The target is MsrB, a peptide methionine sulfoxide reductase, which repairs oxidized methionine in proteins.

Its sequence is: MNNQNPKKTKEQLKKELDPQAYHVTQEKGTEAPFSGKYDHHFEKGMYYCVVCGADLFTSDTKYDSGCGWPAFWDPVSKTSLKYHEDNTFGMRRTEVTCGNCGAHLGHVFPDGPKDKTGQRYCINSASLNFKKR

The starting design is a helical minibinder of 93 residues: SKEFIKVLKENAKVLKRVLAKQAEAKAKGVKIEERLKMLKENQKEMKEIFKKLLEAAKDDEELKAIVQAIAEIMRSGQYETALKGVEKIIKNN

Computed backbone of the complex, before any changes:
């Protein structure tokens, strides 16, 4: 399902989302490394989808990967995310999308903390909002 | 375009050094936490380089795709691949 439109059209989202959030979530873009507002953000709370408001990652799973994008070692639940094979840029990667609305979030890699899940969910800040807990 | 290549060449020393150090550390088996800390030490310069490249690319979809490709390859931890890509662009222009 490459073109999900659960509640809003791409034209409506283009009007409602700031341009970078639209580019990342709807056009599978990426923010430049070290540019995102949540890269060095470690307040307690919940990161939710900028498109639909679904809870995606709790601050408890956020860690400083230093890679230039927000990193988490686990989503809030097994249904929070969907996973897709991604063969772009000459690489085989796993794309991560919002489980509720399909917004592009980033990718997951098997090089995360071994004492946790071993996974690094490398997520664009532009795909997230944050609510303090 | 000529402005994009100029900006890339002007920032090439820093960009290539950061990418090369990451590639070397990864090849030597340096722990990922330590490699990422090394990358973080250059975050301000890297942020500015990418900002300048995006500004120079402006409305050119091919140039914007090049910048995104470099970022996506870095996100994937494939720093040698990113380094070689940067070097190839400079060599051919």
């Amino acid at each position: 399902m490459n073109n999900q439109n659960p509640k809003k059209t791409k034209e409506q989202l283009k009007k409602e989302l700031d341009p970078q959030a639209y580019h990342v979530t709807q056009e599978k873009g990426t923010e430049a490394p070290f540019s995102g507002k949540y890269d060095h953000h470690f307040e307690k709370g919940m990161y939710y989808c900028v498109v639909c408001g679904a809870d995606l990652f709790t601050s408890d799973t956020k860690y400083d990967s230093g890679c230039g994008w927000p990193a988490f070692w686990d989503p809030v639940s097994k249904t929070s995310l969907k996973y897709h094979e991604d063969n772009t840029f000459g690489m085989r990667r796993t794309e991560v999308t919002c489980g509720n609305c399909g917004a592009h979030l980033g990718h997951v890699f098997p090089d995360g903390p071994k004492d946790k899940t071993g996974q690094r969910y490398c997520i664009n800040s532009a795909s997230l909002n944050f609510k303090k807990r | 375009s000529k402005e994009f290549i100029k900006v890339l060449k002007e920032n090439a020393k820093v960009l290539k050094r950061v990418l090369a150090k990451q590639a070397e550390a990864k090849a030597k088996g340096v722990k990922i936490e330590e490699r990422l800390k090394m990358l973080k030490e250059n975050q301000k310069e890297m942020k500015e380089i990418f900002k300048k490249l995006l500004e120079a690319a402006k409305d050119d979809e091919e140039l914007k795709a090049i910048v995104q490709a470099i970022a996506e390859i870095m996100r994937s931890g494939q720093y040698e691949t990113a380094l070689k890509g940067v070097e190839k662009i400079i060599k051919n222009n």

The site on MsrB is made mostly of loops, with some strand residues alongside. It offers hydrophobic side chains, including P33, F34, W69, F89 and F109, as well as acidic D39, D64 and D111 and basic R93 and R120. The binder meets it with helices 2 and 3 and the loop that follows.

All structures and outcomes here are computed predictions, and none comes from an experiment. Each design is made from the best one so far, its parent, and compared with it.

The first design combines L54A, R75G and S76V. In silico, these substitutions should sharply lower affinity for the target. In the parent, binder R75 lies against target W69, F109 and C122 and hydrogen bonds to T30, N124 and the backbone of C122. Binder S76 hydrogen bonds to target R93, while binder L54 only grazes target A32. The variant cannot be placed reliably on MsrB. Glycine removes a well-connected side chain and tends to destabilize helices, so R75G is a natural suspect, though the three changes are not separated here.

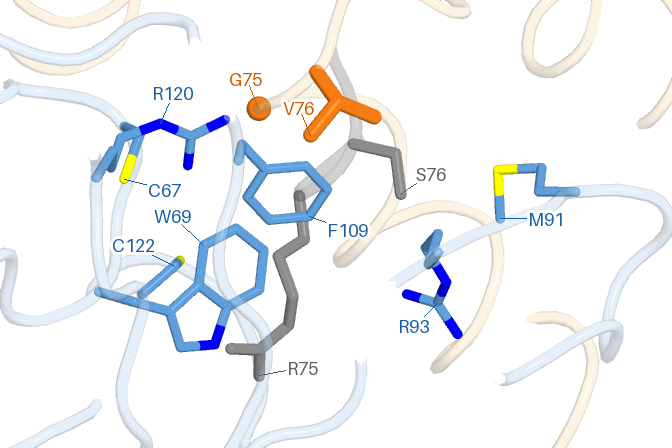
R75G and S76V are laid onto the parent's pose near target W69, R93, F109 and C122, with old side chains gray, new ones orange and target residues blue. Here and below, any dashes link polar atoms that lie close in one sampled model; a bond that most other predictions lack is treated as absent in the text.

For R75L alone, we'd expect binding to be much weaker than the parent's. The binder adopts a different pose, with its leucine against target F34 and C67. Leucine suits a helix, but it is shorter than arginine and its side chain cannot hydrogen bond. This suggests that the original pose depends on arginine's reach and polar tip.

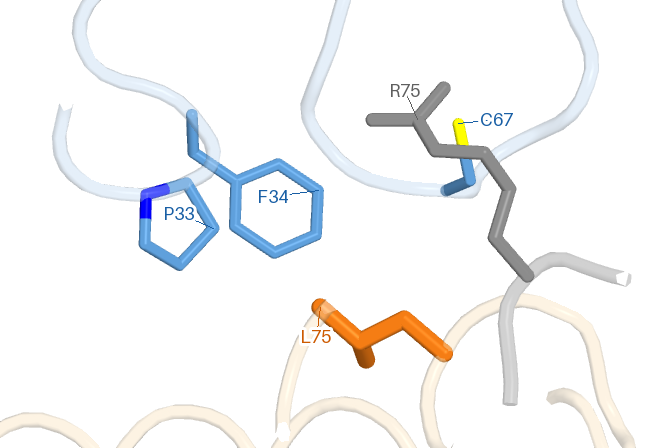
R75L is shown near target P33, F34 and C67, with the parent laid onto the new pose.

With L39M, K40G and M46E, the complex is predicted to hold together far less tightly than the parent's. Binder L39 and M46 originally rest on target F34, and binder K40 forms a salt bridge with target D64. In the variant the pose changes, and none of the three positions keeps a steady contact. Losing the salt bridge and putting a charge beside an aromatic ring could both contribute.

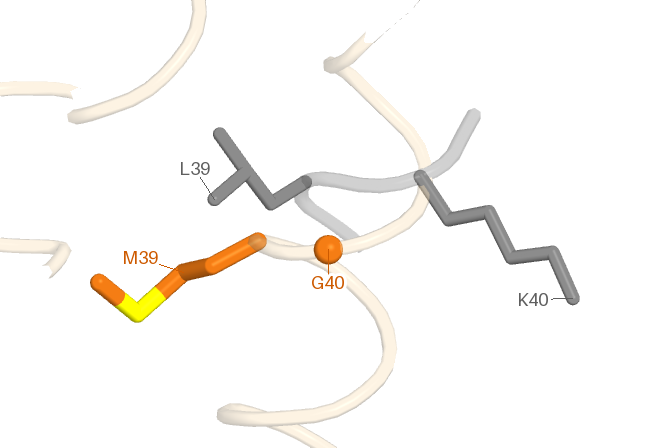
K40G and L39M are shown with the parent laid onto the new pose and no target residue near enough to draw.

After G77R, predicted binding to the target improves. The glycine, in the loop after helix 3, has no lasting contact with MsrB. Arginine reaches across to form a salt bridge with target D111 and a hydrogen bond to the backbone of target S65, and it lies against target C67 and R120. These gains appear to outweigh the nearby positive charge of R120 and the loss of binder L39's contact with C67. This design becomes the parent.

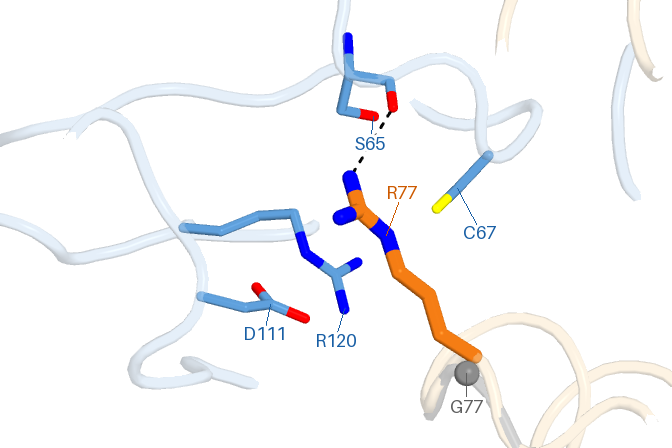
G77R is shown with target S65, C67, D111 and R120.

All told, the design carrying I32M, F50I and M74L should bind much more weakly. In the parent, binder F50 covers target A32 and P33, and binder M74 also touches that proline. Neither replacement keeps those contacts, and the binder sits differently. Binder position 32 has no steady partner before or after. Aromatic rings stack well on proline, so losing F50 is a plausible cause, although it is not tested alone.

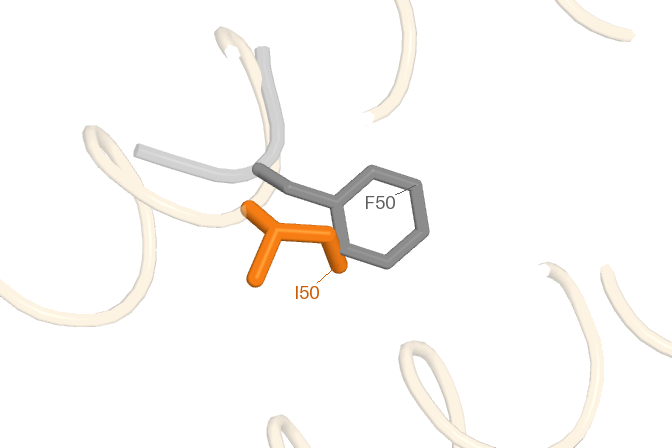
F50I is shown with the parent laid onto the new pose, without any target residue in drawing range.

In silico, K47Y should greatly lower affinity. On helix 2, the lysine rests against target F34, and the tyrosine touches both F34 and its neighbor S35. Elsewhere, binder M74 loses target P33 and binder R75 loses target F109, while contacts around target T30 rearrange. The bulky ring may disturb how helix 3 sits, but the contacts do not clearly explain so large a drop.

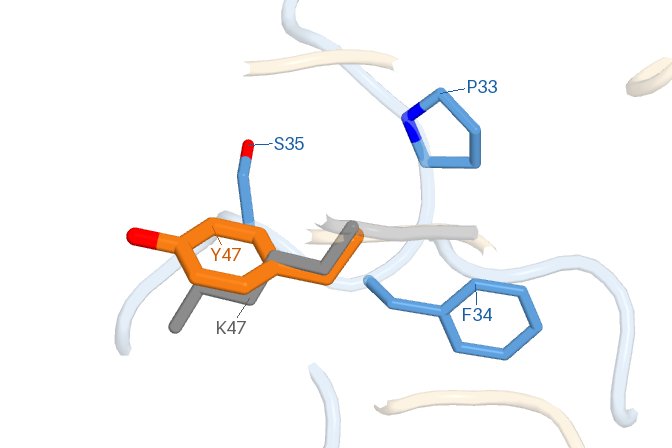
K47Y is shown beside target P33, F34 and S35.

For the Q43R variant, we'd expect binding on par with the parent's. Both side chains lie against target F34, but arginine trades glutamine's hydrogen bond to target H40 for salt bridges with target D39 and D64. Binder Q68 and I73 also lose touch with target F89 and M91, respectively. The gains and losses seem to cancel, and the substitution is not kept.

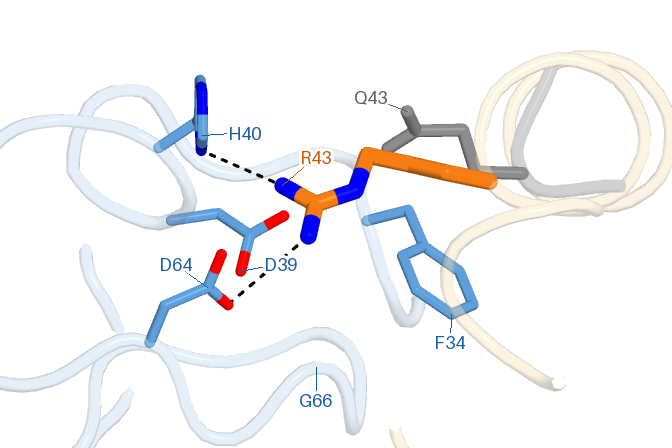
Q43R is shown with target F34, D39, H40 and D64.

With L36V, K40R and A65L, the modelled complex is tighter than the parent's. Binder K40 pairs only with target D64, whereas R40 bridges target D39 and D64 and hydrogen bonds to target H40. Binder V36 keeps leucine's contacts with target S65 and G66, and binder L65 just brushes target F89, where alanine had no steady contact. Arginine's broad, charged tip suits this acidic patch and may explain the gain, but its share is not isolated. All three substitutions carry forward, joining G77R in the new parent.

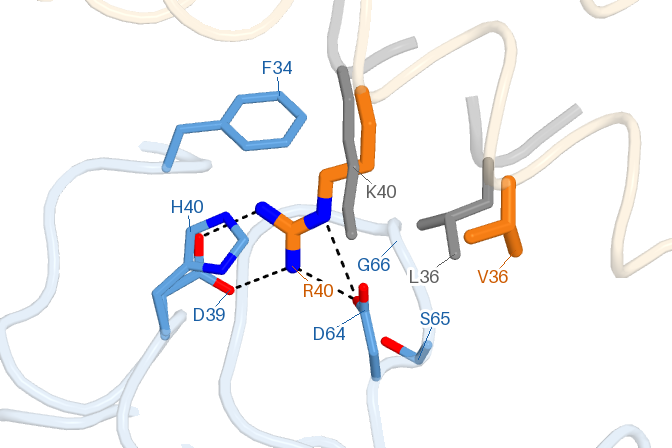
K40R and L36V are shown with target D39, H40, D64, S65 and G66.

Predicted binding after L39M, E72D and M74Q is reduced. Binder residue 39 moves from target F34 to G66, and the polar Q74 only skims target P33, on which methionine rested. Binder D72 keeps the salt bridge to target R93 and gains a hydrogen bond to target T30, while binder R75 loses its own bond to T30. Either poorer hydrophobic contact or the shorter acid could be responsible.

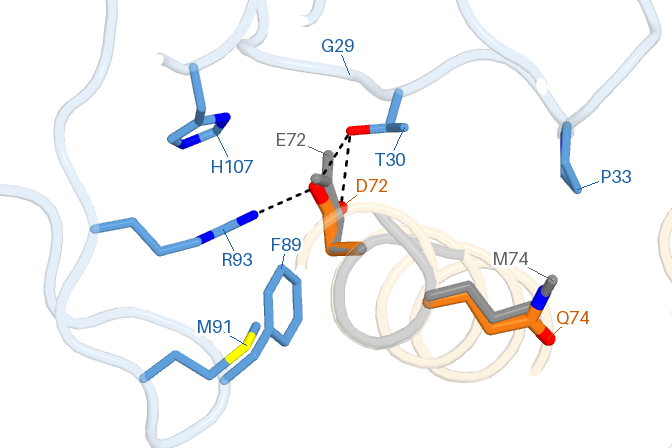
E72D and M74Q are shown with target T30, P33, F89 and R93.

Taken together, Q43V, L65F and E72T are predicted to make binding much weaker. No reliable pose emerges, so only the old contacts offer clues. Valine cannot reproduce binder Q43's hydrogen bond to target H40, and threonine lacks the charge that pairs binder E72 with target R93. Both are also beta-branched, which helices tend to disfavor. The effect of a larger binder residue 65 near target F89 is unclear.

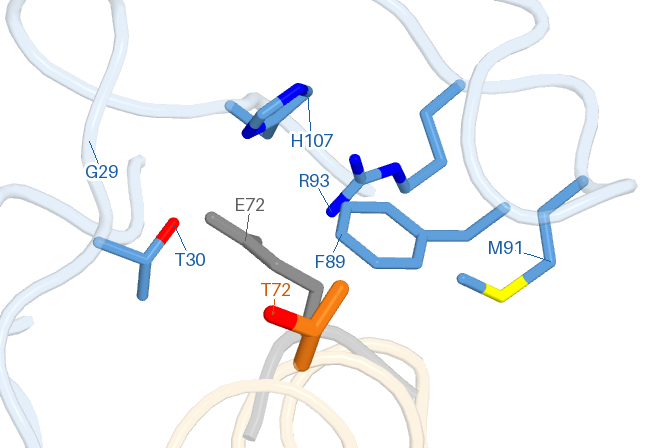
E72T is shown near target T30, F89, M91 and R93.

In silico, the combination of L39N, Q43V and K47Y should lower affinity substantially. Binder N39 gives up leucine's contact with target F34, and binder V43 stays on that ring but loses the hydrogen bond to target H40. Binder Y47 spreads over target A32, P33 and F34. Binder R40 also loses its bond to H40, and binder M46 leaves F34. K47Y fares badly alone in an earlier parent, so it may contribute here too.

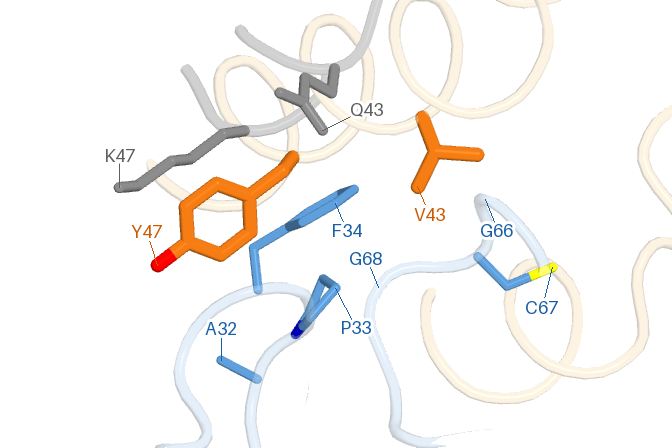
K47Y and Q43V are shown near target A32, P33, F34 and C67, with the parent laid onto the new pose.

For the design with Q43L, M46I and R75W, we'd expect far weaker binding than the parent's. Tryptophan still touches target W69 and C122 and keeps the backbone hydrogen bond to target R120, but arginine's bonds to target T30, N124 and C122 disappear. Binder L43 has no bond to target H40, and binder I46 loses target F34. Bulk seems a poor replacement for polar contacts, though the damage could come from either helix.

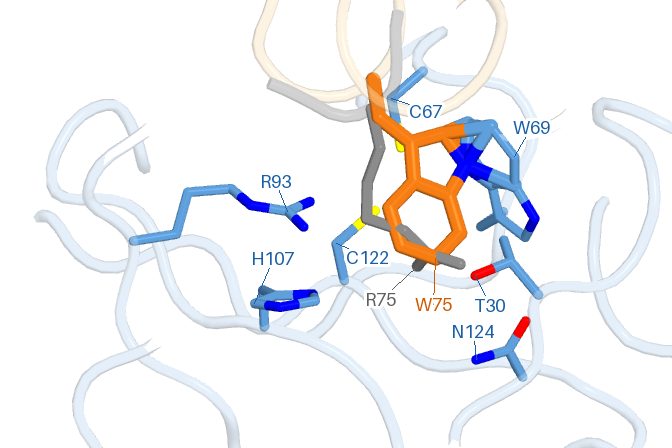
R75W is shown among target T30, W69, C122 and N124.

The complex with the R75M variant is predicted to be much looser than the parent's. The pose changes, and methionine touches only target C67 in place of arginine's network around target T30, W69 and N124. Even a long, flexible side chain does not stand in for arginine. As with leucine, the likely missing ingredient is the hydrogen-bonding guanidinium group.

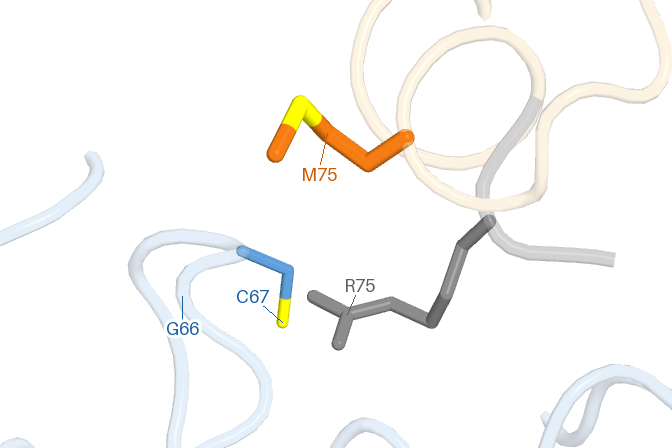
R75M is shown near target G66 and C67, with the parent laid onto the new pose.

Binding after Q68M, A71I and E72Y is, by prediction, greatly reduced. Binder M68 loses glutamine's hydrogen bond to the backbone of target K28. Binder Y72 picks up a bond to that backbone, but forfeits the salt bridge with target R93. Binder I71 adds target T30 and P33 to alanine's contact with target W69. On helix 2, both R40 and Q43 lose their bonds to target H40. The added packing apparently cannot make up for the polar losses.

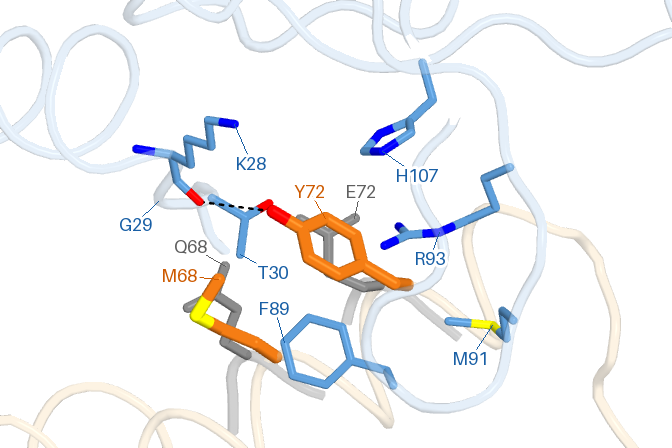
E72Y and Q68M are shown with target K28, T30, F89 and R93.

All told, the E72W variant should bind the target far more weakly. Tryptophan keeps glutamate's neighbors, target T30, F89 and R93, hydrogen bonds to T30, and extends to target D86, T88 and H107. Yet the salt bridge to R93 is gone, and binder R40 loses its bond to target H40. This single substitution suggests that charge and fit matter more at binder position 72 than the amount of surface touched.

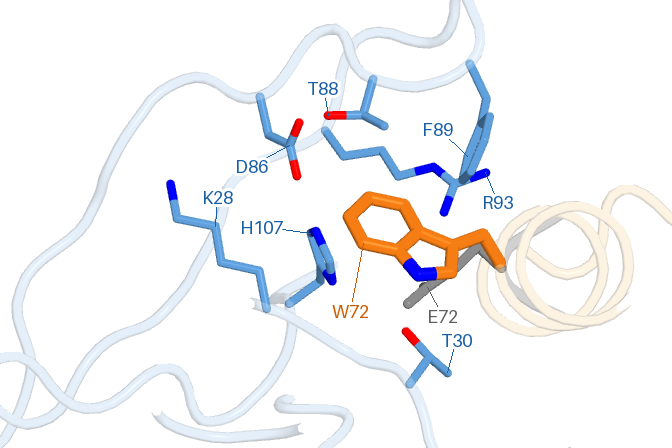
E72W is shown with target T30, D86, T88, F89, R93 and H107.

In silico, S76A should leave affinity about where it is. In this parent, the serine simply rests against target F109, and alanine does the same, so the hydroxyl appears dispensable. Elsewhere, binder R77 gains a hydrogen bond to the backbone of target D111, while binder R40 loses its bond to target H40. The parent keeps its serine.

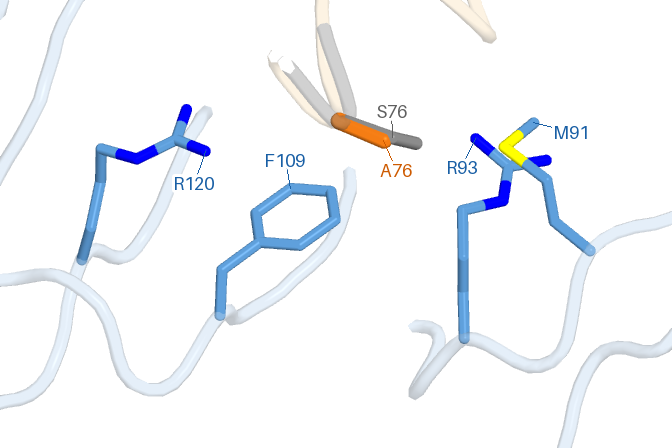
S76A is shown with target M91, R93, F109 and R120.

For the design with I32Q, A69L and E72F, we'd expect binding to fall well below the parent's. Binder Q32 has only a glancing contact with target D111, against which isoleucine rested, and binder L69 stays on target F89. Binder F72 lies among target T88, F89, M91 and R93 but cannot form a salt bridge, and binder R75 loses its hydrogen bond to target T30. The result fits the other aromatic replacements of E72, although the accompanying substitutions may share the blame.

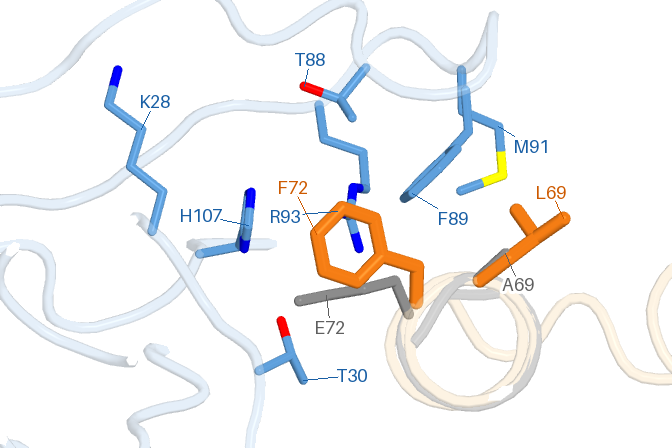
E72F and A69L are shown with target T88, F89, M91 and R93.

The best design overall carries L36V, K40R, A65L and G77R. It is predicted to bind far better than the starting design, and its interface is modelled with confidence.

Its sequence is: SKEFIKVLKENAKVLKRVLAKQAEAKAKGVKIEERVKMLRENQKEMKEIFKKLLEAAKDDEELKLIVQAIAEIMRSRQYETALKGVEKIIKNN

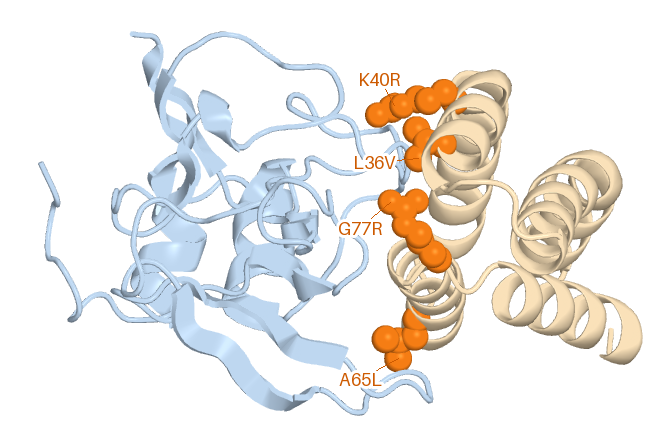
The final complex is shown with the target pale blue, the binder pale orange and the side chains that differ from the start as orange spheres.

For this site on MsrB, the predictions favor a binder anchored on helix 3 by R75, which lies against target W69 and F109 while hydrogen bonding to T30, N124 and the C122 backbone. Beside it, they favor a glutamate at binder position 72 to pair with target R93. Arginine at binder position 77 reaches target D111, and arginine at position 40, tested only alongside other changes, suits target D39 and D64.

Around these charges, the favored designs keep binder L39, M46, F50 and M74 as hydrophobic cover for the target loop from A32 to F34. Binder position 43 accepts glutamine or arginine, and position 76 accepts serine or alanine. The predictions argue against hydrophobic replacements for R75, aromatic rings in place of E72 and tyrosine at binder position 47, even where the larger side chain touches more of the target.